Scientist: A glutamate on one of the target's helices takes hydrogen bonds from a run of residues in our nanobody's CDR2. The target is an Oxalobacteraceae protein with a lysozyme inhibitor LprI-like N-terminal domain.

Target: MKSIQLALLPLLCTIATSSQAEILCTTAKNTQEEAQCMATEVSKADKKLGTYLQAAKSRIGKTPDVKLNLDTAQKVWEQYRAAHCGDVYTYWAQGSVRYRQSAQCQLDLTQSRTHDVWQAYLTYADSTPPVLPRP

Starting nanobody: QVQLVESGGGLVQPGGRLRLSCAASGFVFFFFEMQWYRQSPGTERELVAAISTSGTVTDYGDSVKGRFTISRDNAKTTVYLEMNSLKPEDTATYYCSAVNTKSRYWGRGTQVTVSS

Colleague: That is Glu78, numbering each chain sequentially. Binder Ser52, Thr53 and Ser54 surround it, while CDR1 lies against target Ala39, Gly86 and Tyr89. Every structure and outcome here is computed, not measured. Each variant is compared with the parent, the best design so far.

Scientist: What does S52Y do in CDR2?

Colleague: It comes out far behind in the prediction. Ser52 hydrogen-bonds to target Glu78, whereas the tyrosine variant finds no reliable placement. The ring probably needs more room than there is.

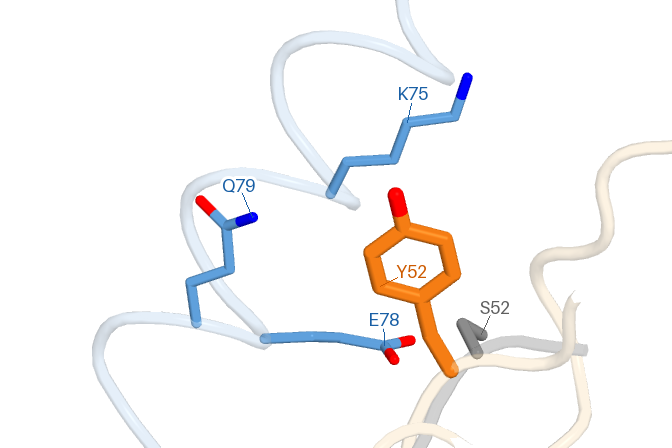
S52Y near target Lys75, Glu78 and Gln79, with the old side chain gray, the new one orange and the target blue. Dashes in these pictures mark polar contacts in a single prediction; the text follows the consensus of the predictions, so the two can differ.

Scientist: And F30W, in CDR1?

Colleague: It is predicted to bind better and becomes the parent. Trp30 keeps phenylalanine's contacts with target Ala39 and Gln106 and adds Ala103, while binder Phe31 reaches Tyr89. The broader ring may cover this patch more fully.

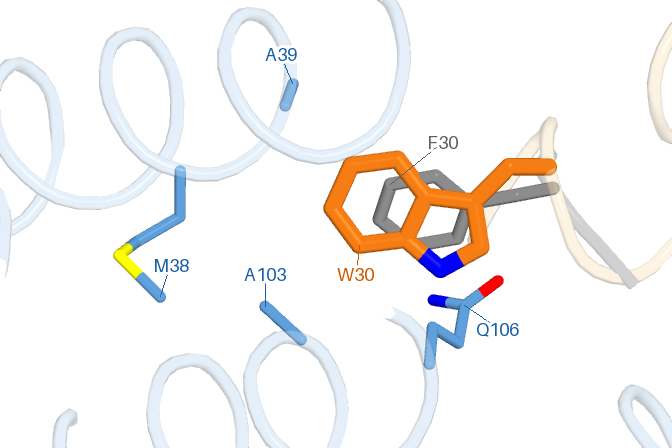
F30W beside target Ala39, Ala103 and Gln106.

Scientist: What about F31W next door?

Colleague: The calculation disfavors it. Trp31 still touches target Gly86 and Tyr89 but gives up Cys85 and Gln106, and binder Val28 leaves Tyr89. Phenylalanine seems to fit this stretch of helix more closely.

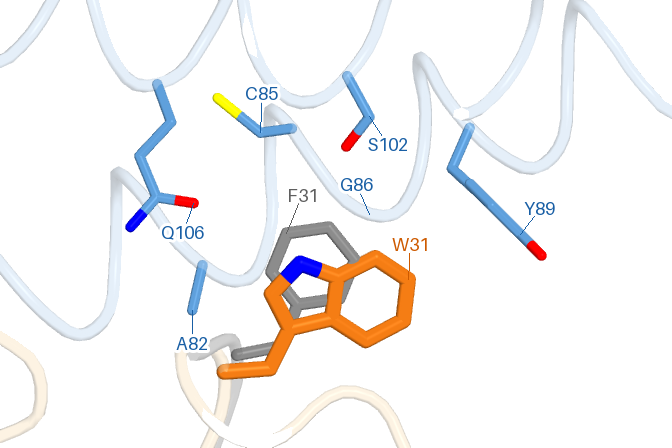
F31W with target Cys85, Gly86, Tyr89 and Gln106.

Scientist: How does T53K/V57K fare?

Colleague: It is expected to be a much weaker binder, with no dependable pose. In the parent, Thr53 hydrogen-bonds to target Glu78 and Arg81, and Val57 rests on Asp71 and Gln74. Despite the nearby acids, either lysine might crowd the helix or repel its basic residues.

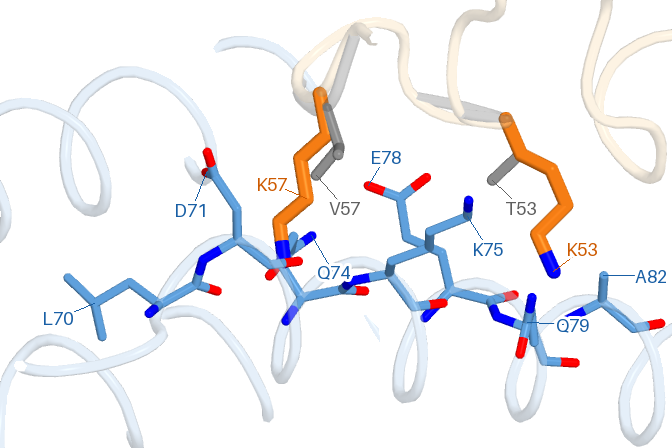
T53K/V57K laid onto the parent's pose, near target Asp71, Gln74, Lys75 and Glu78.

Scientist: And V28I/S52T?

Colleague: That comes out ahead in the prediction, and both edits stay. Ile28 lies on target Tyr89 as valine does. Thr52 preserves the hydrogen bond to Glu78 and also nestles against it, and binder Asp59 gains a salt bridge to Lys75. Each edit adds one carbon, plausibly tightening the fit, but their effects aren't separated.

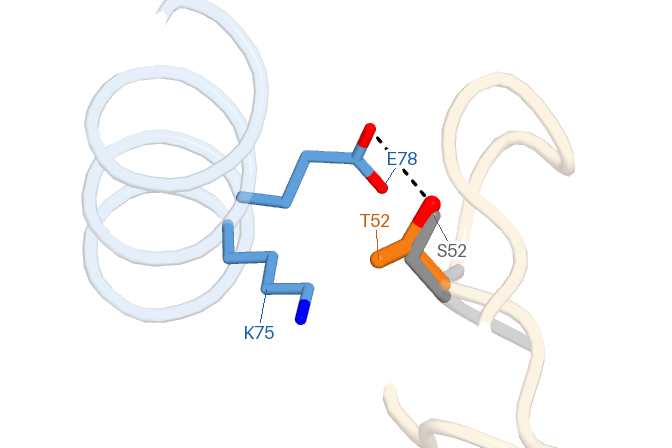
S52T beside target Lys75 and Glu78.

Scientist: What happens with T53Y/T56R/V57N?

Colleague: The calculation strongly disfavors it. Arg56, where threonine hydrogen-bonds to target Glu78, forms salt bridges with Asp46 and Glu78 but approaches the like-charged Arg81. Tyr53 trades its hydrogen bonds for packing, binder Thr52 loses its bond too, and Asn57 only grazes Lys75. The new charge pairs apparently cannot make up for that.

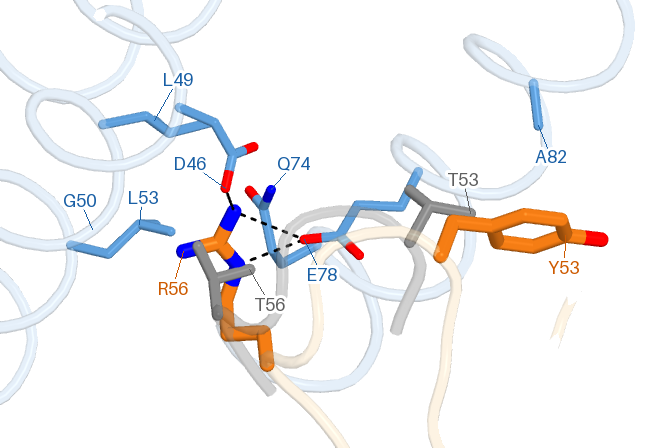
T53Y/T56R among target Asp46, Leu53, Glu78 and Ala82.

Scientist: What does W30F do in this parent?

Colleague: It comes out about level in the prediction, so Trp30 stays. Phenylalanine leaves target Ala39 and Ala103, keeps Val42 and Gln106, and finds Arg81; binder Asp59's salt bridge lapses. Tryptophan's earlier advantage seems to depend on its surroundings.

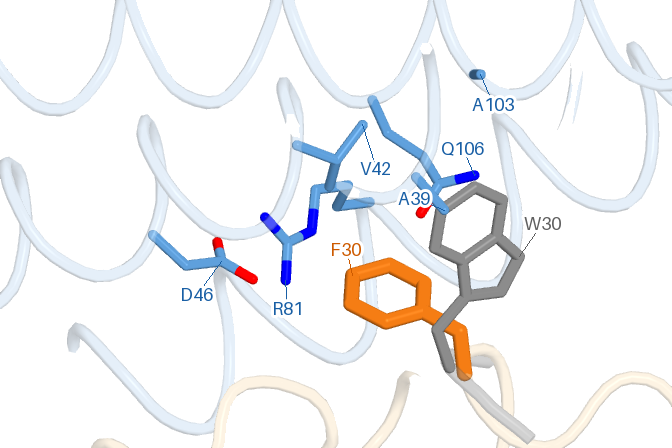
W30F near target Ala39, Val42, Arg81, Ala103 and Gln106.

Scientist: And I28L/S54A/T101Y?

Colleague: This is computed to be favorable and becomes the parent. Leu28 stays on target Tyr89. Ala54 sheds serine's side-chain bond to Glu78 but keeps the backbone bond and lies against Asp46 and Glu78. In CDR3, Tyr101 reaches Ala83, where threonine has no steady contact, though binder Lys102 loses a salt bridge to Asp87. Credit can't be divided, but the serine hydroxyl looks dispensable.

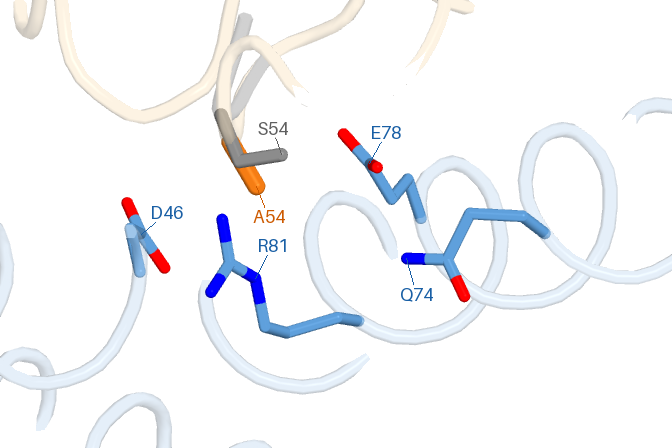
S54A with target Asp46, Glu78 and Arg81.

Scientist: What about L28Y?

Colleague: The calculation shows little difference, and leucine remains. Either side chain leans on target Tyr89, while binder Trp30 shifts from Ala103 and Gln106 to Ser43. A ring offers no evident gain here.

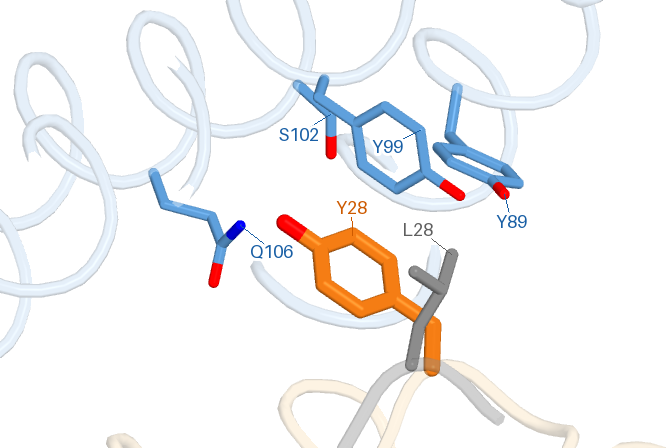
L28Y near target Tyr89 and Tyr99.

Scientist: How does F31V/A54Y do?

Colleague: It is predicted to bind far worse. Val31 retains only target Ala82, abandoning Cys85, Gly86 and Gln106. Tyr54 spreads over Val42, Ser43, Asp46 and Arg81 and hydrogen-bonds to Gln106, but loses the backbone bond to Glu78. Either the missing ring or the displaced backbone could be responsible.

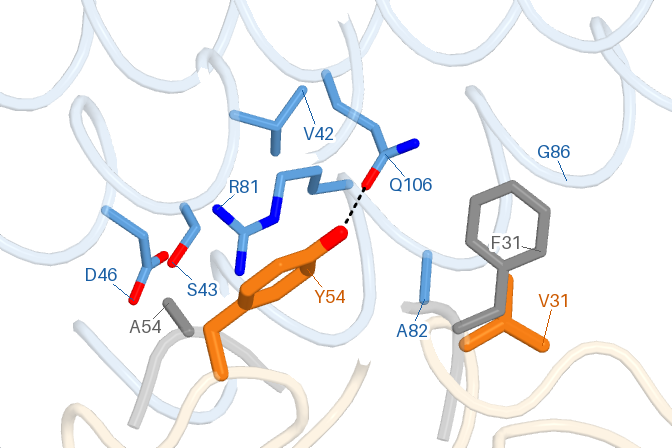
F31V/A54Y with target Val42, Asp46, Arg81, Ala82 and Gln106.

Scientist: And A54P/T56D?

Colleague: That falls far behind in the prediction, without a trustworthy pose. Proline lacks the backbone NH that Ala54 can offer target Glu78. Aspartate brings negative charge near that acid, replacing a threonine that hydrogen-bonds to Gln74 and Glu78 and touches Leu49 and Leu53. Both are plausible causes.

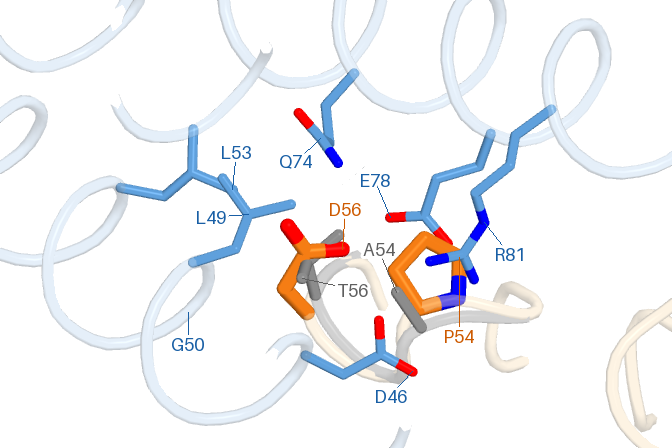
A54P/T56D laid onto the parent's pose, near target Asp46, Leu53, Gln74 and Glu78.

Scientist: What does V57N do alone?

Colleague: It is computed to be strongly unfavorable. Val57 sits against target Asp71, Gln74 and Lys75; asparagine keeps only Asp71, and binder Asp59's salt bridge disappears. Those target residues are polar, but their carbon stems probably suit a nonpolar partner. This edit may also account for some of the loss in T53Y/T56R/V57N.

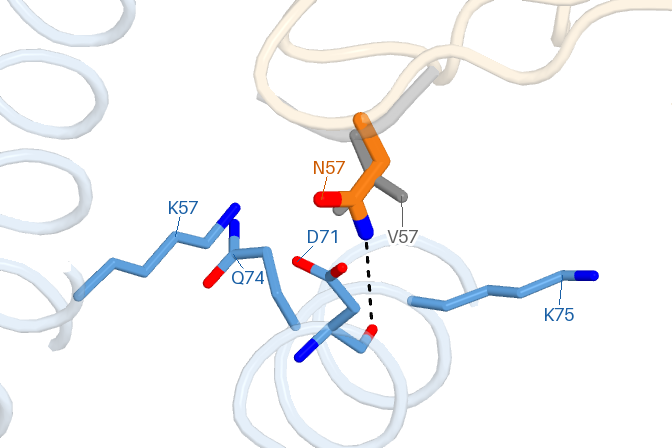
V57N beside target Asp71, Gln74 and Lys75.

Scientist: What about A54K/D59E?

Colleague: It is expected to be a far weaker binder, and no convincing pose emerges. Lysine may be too long for Ala54's spot by target Asp46 and Glu78, with Arg81 close by. Glu59 keeps the charge that pairs with Lys75, though this variant can't separate the edits.

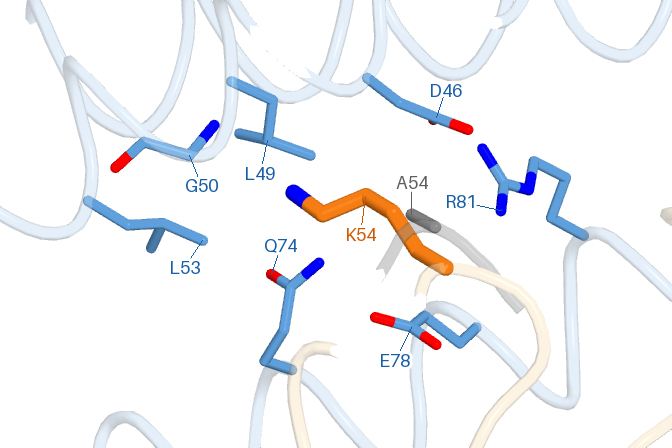
A54K near target Asp46, Glu78 and Arg81.

Scientist: And T53P?

Colleague: It is predicted to bind worse. Pro53 still touches target Glu78, but threonine's hydrogen bonds to Glu78 and Arg81 are gone. Having neither a backbone NH nor a hydroxyl likely explains the cost.

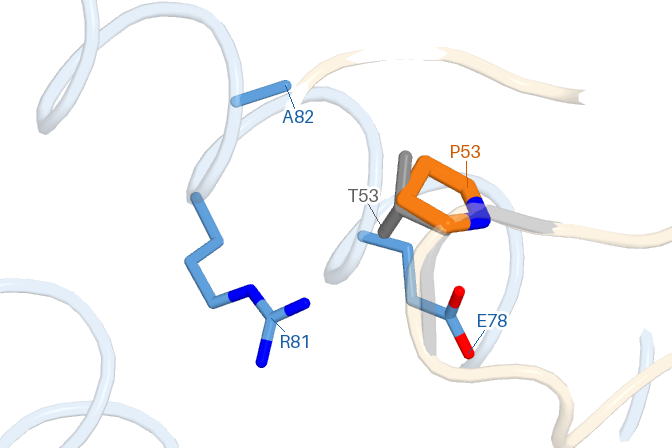
T53P with target Glu78, Arg81 and Ala82.

Scientist: How does D59E fare by itself?

Colleague: It is computed to be roughly neutral, so Asp59 stays. Either acid forms the salt bridge to target Lys75. That points to the lysine as the trouble in A54K/D59E.

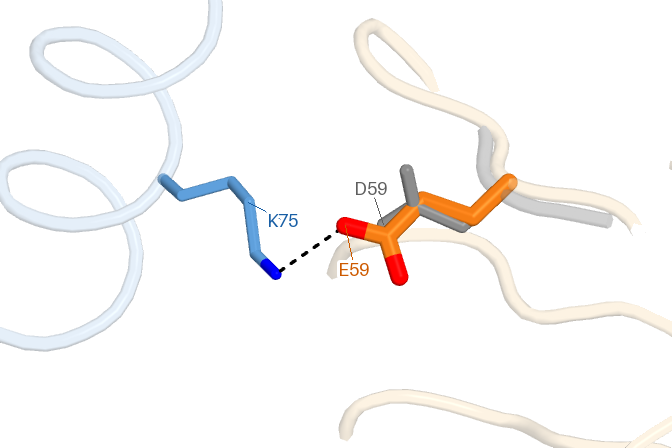
D59E beside target Lys75.

Scientist: And G55P/D59E?

Colleague: The pair is heavily disfavored by the calculation and has no settled pose. Gly55 only brushes target Glu78, but since D59E alone is tolerated, proline is the likely cause. Glycine permits backbone angles that proline cannot adopt, which this turn may need.

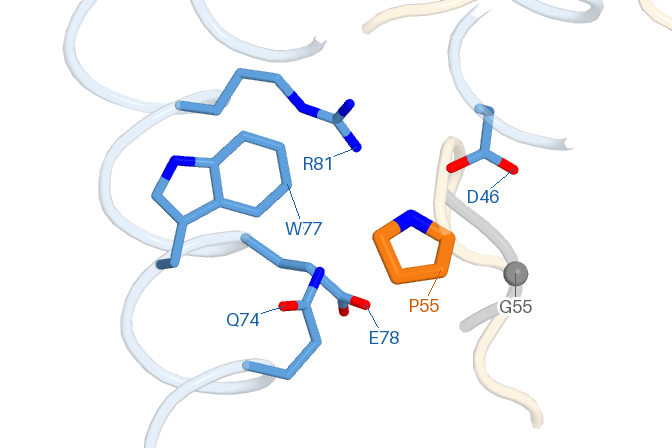
G55P near target Asp46, Gln74, Trp77 and Glu78.

Scientist: What does F29I do in CDR1?

Colleague: It comes out ahead in the prediction and is carried forward. Neither side chain touches the target steadily. The binder's framework Ala75 gains contact with target Ala39, while binder Phe31 loses Gln106 and Thr53 its bond to Arg81. These contacts don't clearly explain the gain; the loop may settle differently.

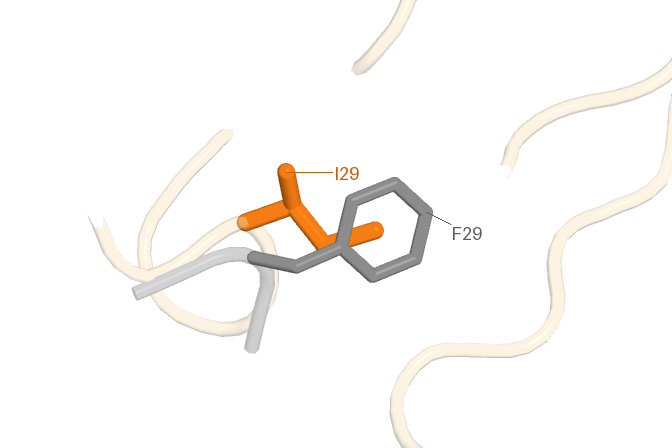
F29I, with no target residue close enough to be drawn.

Scientist: What about L28W/T53I/Y101F?

Colleague: It comes out about even in the prediction, so the parent stands. Trp28 only skims target Tyr89, where leucine touches both Tyr89 and Tyr99, and Phe101 nearly leaves Ala83. Ile53 loses the hydroxyl bond but keeps its backbone bond to Glu78 and packs against Glu78, Gln79 and Ala82. Binder Phe27 gains Gln32, Ala35 and Gln36, so gains and losses may cancel.

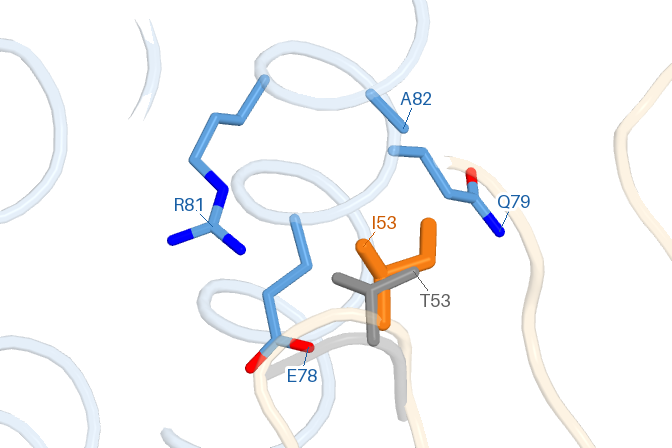
T53I with target Glu78, Gln79 and Ala82.

Scientist: Which design is best overall?

Colleague: The one carrying V28L/F29I/F30W/S52T/S54A/T101Y. It is predicted to bind far better than the start, with moderate confidence in its modelled interface.

Final nanobody: QVQLVESGGGLVQPGGRLRLSCAASGFLIWFFEMQWYRQSPGTERELVAAITTAGTVTDYGDSVKGRFTISRDNAKTTVYLEMNSLKPEDTATYYCSAVNYKSRYWGRGTQVTVSS

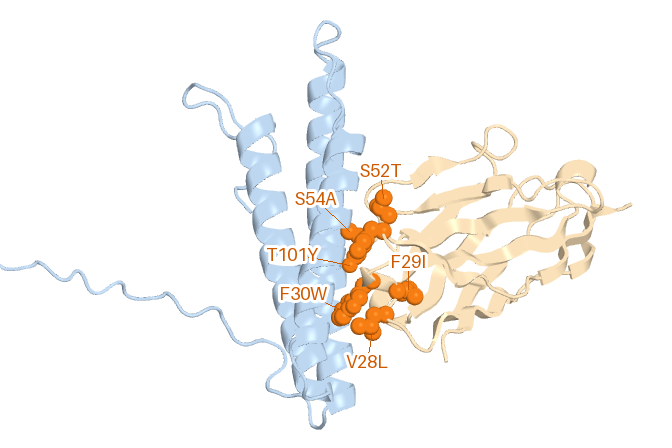
The final complex, target pale blue and binder pale orange, with side chains that differ from the start as orange spheres.

Scientist: So what does this target want from a binder?

Colleague: The predictions favor a compact CDR2 around target Glu78: a small hydroxyl side chain at binder position 52, backbone hydrogen bonds from 53 and 54, a small residue at 54 and glycine at 55. Thr56 suits Leu49, Leu53 and Gln74, nonpolar Val57 suits the stems of Asp71, Gln74 and Lys75, and either acid at 59 can pair with Lys75.

In CDR1, they favor a hydrophobic residue at 28 against target Tyr89, isoleucine over phenylalanine at 29, an aromatic at 30 by Ala39 and Gln106, and phenylalanine at 31 over Gly86. Binder Tyr101 adds contact with Ala83, though its own contribution is uncertain.

They disfavor tyrosine at 52, tryptophan at 31 and asparagine at 57. Variants that put proline at 53 to 55, bulk at 54, or new charges at 53 to 57 all come out behind in the prediction, even where opposite charges on the target lie within reach.